User: I have a nanobody and its target, an Hpt domain-containing protein from Eubacteriales.

Target: MSENLKTELLSQGVDYATALERFMGKEELYKRFLVKFLADDNFNQLEANIGCRNIEEAFKCAHTIKGLCGNLGFDNLLEEDAQIVEILRSGSMDGVEELFETLSTKYHKLCETIKKYE

Starting nanobody: EVQLVESGGGLVQPGGSLRLSCAASGFPSSFMFSIGWVRRAPGKGEELVARYSSALGTTSYADSVKGRFTISADISKNTAYLQMNSLRVEDTAVYYCAKSFLLGPGGRFEPDYWGQGTLVTVSS

The two are predicted to dock like this:
């Protein structure tokens, strides 16, 4: 695994060390699942369901993203996504769009970083 | 609706076998999750007896069941199984299927979803 990828992930607030433990210390295994994250559709589905105000489906997507972030060490994304999960769990959309804008910026930057070393 | 539905419990004699199934439905696609079987016996707390981590394909077992129980999954059917062999009276419990977004083995198994449970009674 590239030291440049690790450095860029750390600079974005990814908890690399904790995530690597989940992948048994195997850096190439972790990188494989970073690449798999690029193909995951939950972010696109979250965006669509927020746009059409489908709270139940948006919650399912945000909740799944929270799990993916927890496994991959994406603490940077969890700052917003965990809040989105709790608002949607309560049956509300209040403040979700603003949180989603911030999440989206972080998500795309993270994905660009992963793609760079794909 | 998100559901986990267990089946396959029942009464069996010591030394017998049972196979539990856990059918999952309504979940968004995720390439990383774990499924566990947790049992609750009278006078005891919860015990994670088996865990399967989907992305890694790894399994782990409580010492009390190693060599006797096998967890497996059929991802295409969204179903997990617990094969229980050489059953003992102390295996009597309600067995719950549970799903966590967190992979093992490095973390606690903290389920995000639970099934309703299936009773296994081992008695002569």

How does the starting design sit on the target?

Reply: All structures and outcomes here are computed rather than measured. Numbering runs sequentially along each chain.

The nanobody lies against a mostly helical surface. In CDR1, Phe31 and Met32 cover a hydrophobic patch that includes target Phe33, Phe37, Leu68 and Leu72. In CDR2, Ala55 and Leu56 also meet target Phe33. In CDR3, Phe101 and Leu103 form backbone hydrogen bonds to target Asn71, while Asp112 and Tyr113 rest against target His63.

User: What does S30L do in CDR1?

Reply: The predicted effect of S30L is negative. Binder Ser30 only grazes target Thr64 and Leu68, and the mutant cannot be placed reliably on the target. A bulky hydrophobic side chain may fit poorly here, but there are no new contacts to confirm that. Ser30 stays.

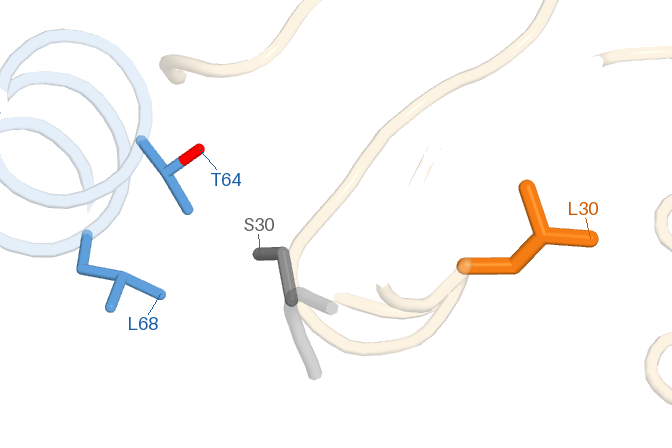
S30L is laid onto the earlier pose near target Thr64 and Leu68, with the old side chain gray, the new one orange and target residues blue. The close-ups each come from a single predicted structure, whose polar contacts are dashed; the text follows the consensus of the predictions, so the two can differ.

User: What about L103M in CDR3?

Reply: L103M has a positive predicted effect. Like leucine, methionine lies against target Phe23 and Asn71 and hydrogen-bonds to Asn71 through its backbone. It adds a backbone hydrogen bond to target Arg22, perhaps because the flexible, unbranched side chain lets the loop settle differently. This mutant becomes the working design, the baseline for comparison.

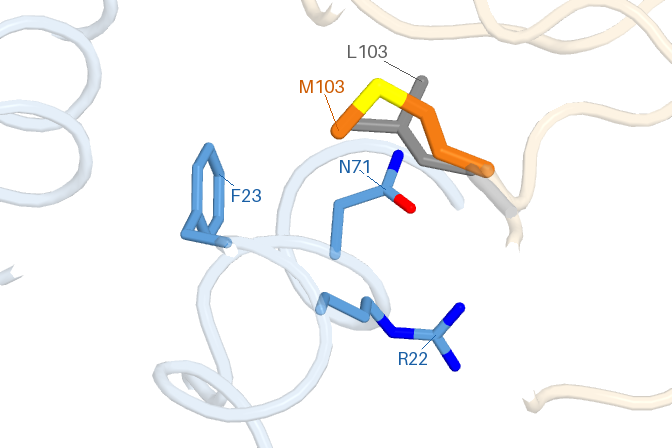
L103M is shown with target Arg22, Phe23 and Asn71.

User: And F101Y+G107R?

Reply: For F101Y+G107R, the predicted effect is positive. Binder Tyr101 keeps phenylalanine's contacts with target His63, Thr64 and Asn71, though not Gly67. Binder Gly107 has no stable contact, whereas Arg107 hydrogen-bonds to the backbone of target Gly70 and lies against target Arg22 despite their like charges. Elsewhere, binder Leu102 gains target Gly67, binder Met32 leaves target Phe33, and binder Met103 loses its bond to Arg22. Neither substitution can be credited alone, and both enter the working design.

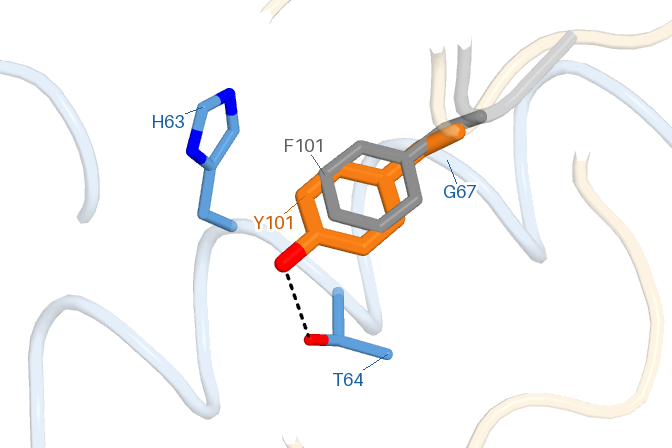
F101Y is shown with target His63, Thr64 and Gly67.

User: How does S30D fare?

Reply: S30D is predicted to be about neutral. Serine brushes target Thr64 and Leu68, and aspartate brushes only Thr64, so this marginal position seems to tolerate a short polar side chain. Binder Met32 gains contact with target Phe33 and a backbone hydrogen bond to target Asn71, without evident benefit. The working design keeps serine.

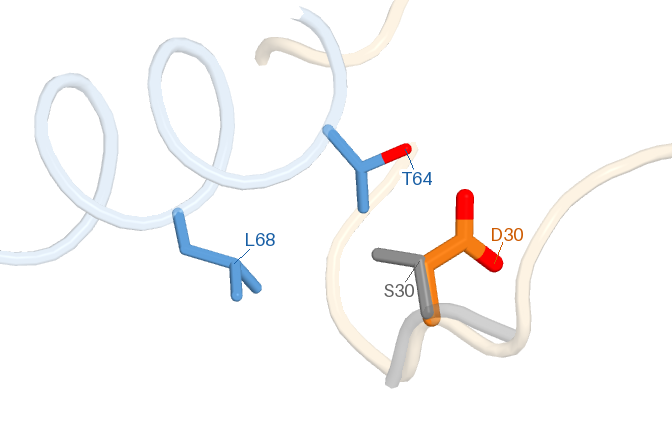
S30D appears beside target Thr64 and Leu68.

User: What happens with Y113L, at the end of CDR3?

Reply: Y113L has a strongly negative predicted effect. In the working design, Tyr113 touches target His63 only lightly, and leucine makes no lasting contact. Hydrogen bonds from binder Asp112 to target His63 and from binder Arg107 to target Gly70 disappear, although binder Met32 gains one to target Asn71. Tyrosine's direct contact seems too small to explain the drop, so its ring may help hold CDR3 in shape. Tyr113 stays.

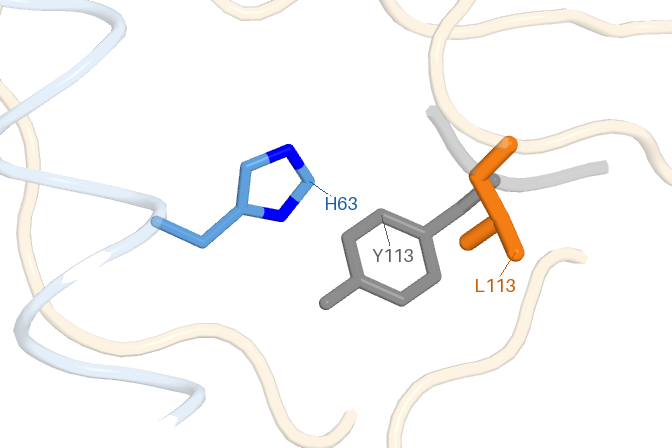
Y113L is drawn with target His63.

User: What does A55I do in CDR2?

Reply: The predicted effect of A55I is negative. Alanine rests on target Phe33, and isoleucine extends to target Phe23 and Leu29 as well. Binder Met32 also reaches Phe33, but binder Arg107 loses its bond to target Gly70. The branched side chain may shift the nanobody, so that more hydrophobic contact gives a poorer overall fit. Alanine is retained.

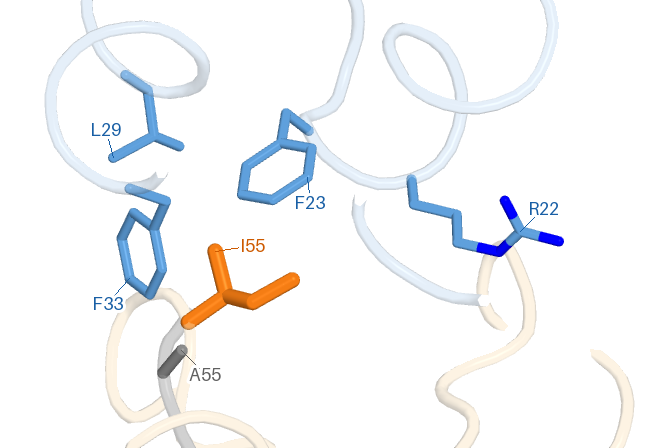
A55I is shown among target Arg22, Phe23, Leu29 and Phe33.

User: And M32L+L102Q?

Reply: M32L+L102Q comes out negative in the predictions. Binder Leu32 keeps methionine's contacts with target Leu68, Asn71 and Leu72, adding Phe23 and Phe33. Binder Gln102 gives up leucine's packing against target Gly67 and Gly70 and merely skims Asn71. Binder Arg107 and Asp112 lose their hydrogen bonds to the target too. The lost contacts lie in CDR3, but either substitution could be responsible, and neither is kept.

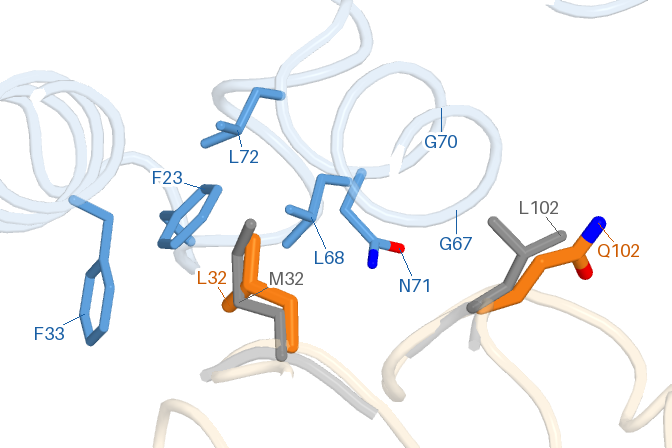
M32L+L102Q is shown with target residues including Phe33, Gly67, Leu68, Gly70 and Asn71.

User: How about Y101F+L102F?

Reply: Y101F+L102F has a negative predicted effect. Binder Phe101 lacks the hydroxyl but retains tyrosine's contacts and adds target Gly67. Binder Phe102 covers target Gly67 and Gly70, as leucine does. Binder Met32 and Tyr113 gain contacts, while binder Met103 stops packing against target Asn71 and binder Arg107 loses its bond to Gly70. This mixed exchange offers no clear cause, and the working design is unchanged.

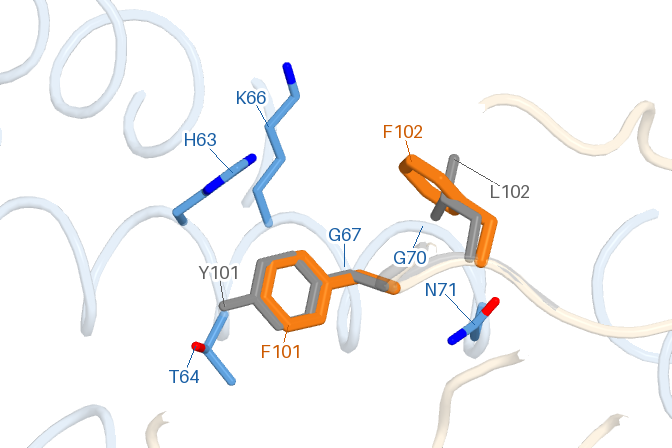
Y101F+L102F appears with target His63, Thr64, Lys66, Gly67, Gly70 and Asn71.

User: What comes of S29R+L56Y?

Reply: The prediction for S29R+L56Y is negative. Binder Arg29 preserves serine's backbone hydrogen bond to target Asn42, which needs no particular side chain. Binder Tyr56 trades leucine's contact with target Phe23 for Met24, Lys26 and Leu29, including a hydrogen bond to Lys26. These added contacts do not explain the decline, and both substitutions are dropped.

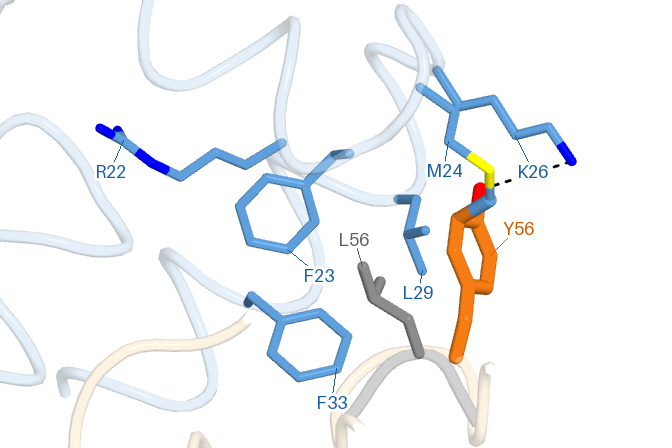
L56Y is shown with target residues including Phe23, Met24, Lys26 and Leu29.

User: What does L102D do?

Reply: With L102D, the predicted effect is positive. Leucine's packing against target Gly67 and Gly70 gives way to a salt bridge with target Arg22. A negative charge plausibly suits this spot, especially as binder Arg107 places another positive charge near Arg22. Arg107 loses its bond to Gly70, but binder Met32 meets target Phe33, binder Tyr101 reaches Gly67, and binder Tyr113 hydrogen-bonds to target His63. Asp102 joins the working design.

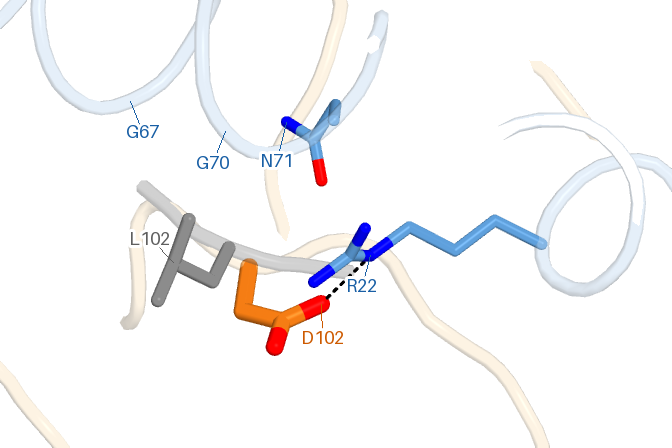
L102D is drawn with target Arg22, Gly67, Gly70 and Asn71.

User: And S29H+L56T?

Reply: S29H+L56T leaves the prediction essentially unchanged. Binder His29 keeps the backbone hydrogen bond to target Asn42. Binder Leu56 now only skirts target Arg22, Phe23, Met24 and Leu29, whereas the smaller threonine settles against Met24. Binder Pro105 also gains contact with Arg22. Both positions appear to allow some variation, but the working design keeps Ser29 and Leu56.

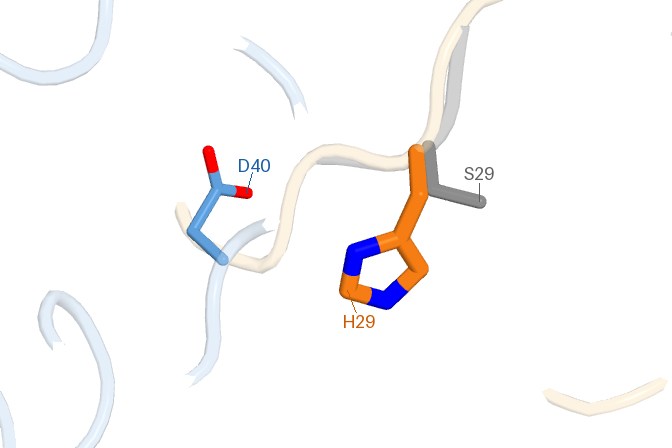
S29H is shown with target Asp40.

User: What about Y101N+D102Q?

Reply: The predicted effect of Y101N+D102Q is negative. Binder Tyr101 lies across target His63, Thr64 and Gly67 and hydrogen-bonds to Thr64. Asparagine loses that coverage, though it bonds to the backbone of His63 and keeps its own backbone bond to target Asn71. Binder Gln102 forfeits the salt bridge to target Arg22. Either loss could matter, and a new hydrogen bond from binder Arg107 to Asn71 does not appear to compensate. The pair is set aside.

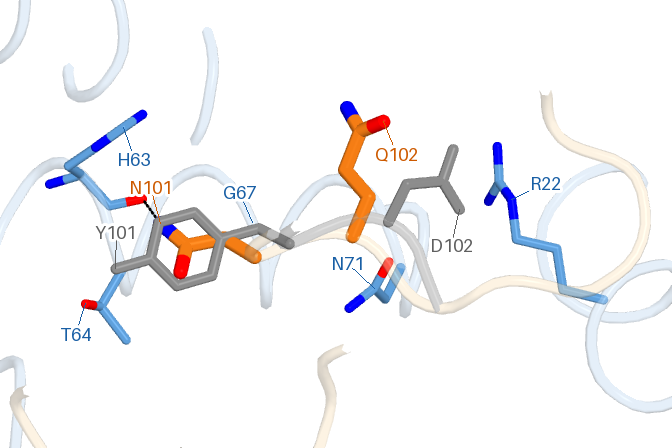
Y101N+D102Q appears with target Arg22, His63, Thr64, Gly67 and Asn71.

User: What does D102Q do alone?

Reply: D102Q alone also has a negative predicted effect. Glutamine is polar but uncharged, and it replaces the salt bridge to target Arg22 with a faint touch on target Asn71. No other contacts change, which suggests that the charge pairing itself matters. Asp102 stays.

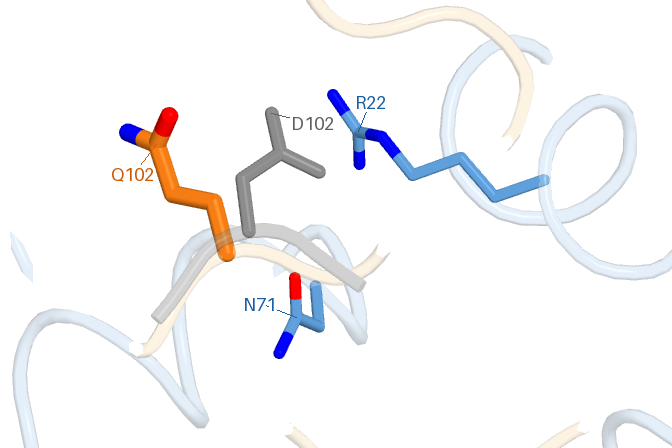
D102Q is shown beside target Arg22 and Asn71.

User: And D102Y?

Reply: For D102Y, the prediction is negative. Tyrosine only grazes target Arg22 and Asn71, the salt bridge is gone, and binder Arg107 no longer rests against Arg22. Aromatic bulk seems a poor replacement for the charge, so the working design keeps aspartate.

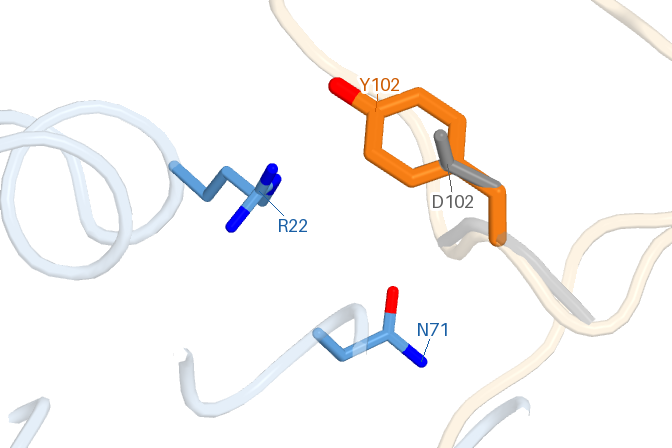
D102Y is drawn with target Arg22 and Asn71.

User: How does G26D+L56D fare?

Reply: The predicted effect of G26D+L56D is strongly negative. In the working design, Gly26 lightly touches target Lys60, and Leu56 brushes target Arg22, Phe23, Met24 and Leu29. The mutant has no dependable placement. Losing glycine's flexibility could distort CDR1, or a carboxylate could be costly beside those hydrophobic residues, but the two possibilities cannot be separated. Neither substitution is kept.

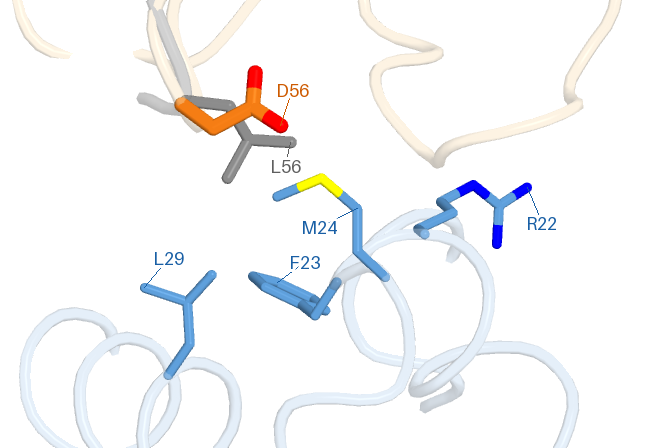
L56D is laid onto the earlier pose near target Arg22, Phe23, Met24 and Leu29.

User: What does A55I do with Asp102 in place?

Reply: A55I again has a negative predicted effect. Isoleucine adds target Phe23 to alanine's contact with Phe33, and binder Leu56 gains target Leu29. However, binder Met103 loses Phe23 and binder Arg107 loses target Arg22. In both backgrounds, extra bulk here seems to come at the expense of CDR3 contacts. Ala55 stays.

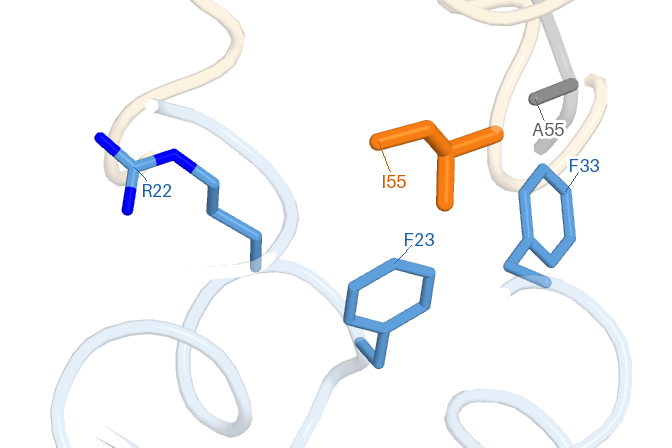
A55I is shown with target Arg22, Phe23 and Phe33.

User: Which design ranks highest overall?

Reply: It is the working design carrying F101Y+L102D+M103's substitution L103M and G107R. It is predicted to be far better than the start, and its interface is modelled with confidence.

Final nanobody: EVQLVESGGGLVQPGGSLRLSCAASGFPSSFMFSIGWVRRAPGKGEELVARYSSALGTTSYADSVKGRFTISADISKNTAYLQMNSLRVEDTAVYYCAKSYDMGPGRRFEPDYWGQGTLVTVSS

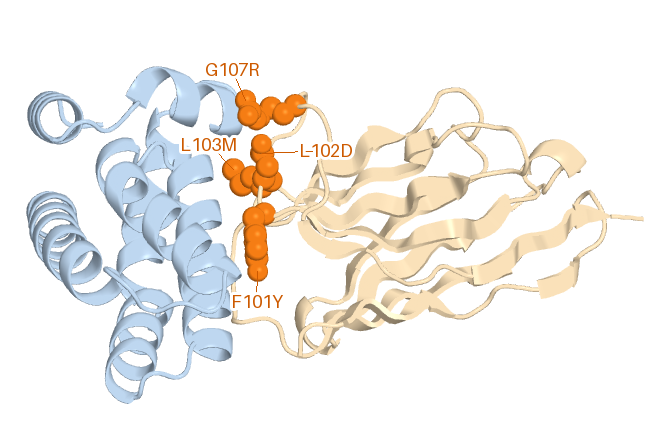
The whole final complex is shown with the target pale blue, the binder pale orange and side chains that differ from the start as orange spheres.

User: What does this target want from a binder?

Reply: The predictions favor hydrophobic side chains, here binder Phe31 and Met32, over the patch around target Phe33 and Leu68, although Phe31 is never varied. In CDR3, they favor an aromatic residue at 101 against target His63 and Thr64, aspartate at 102 paired with target Arg22, flexible methionine at 103 against target Phe23, and tyrosine at 113 beside His63. Backbone hydrogen bonds from binder positions 101 and 103 tie the loop to target Asn71. Binder Tyr101 and Arg107 are supported as an improvement only together.

On the binder, the predictions argue against leucine at 30 or 113, isoleucine's bulk at 55, an uncharged residue at 102, and aspartates at 26 and 56 together. Several mutants add contacts yet rank lower, so a new contact is best weighed against what the rest of the interface loses.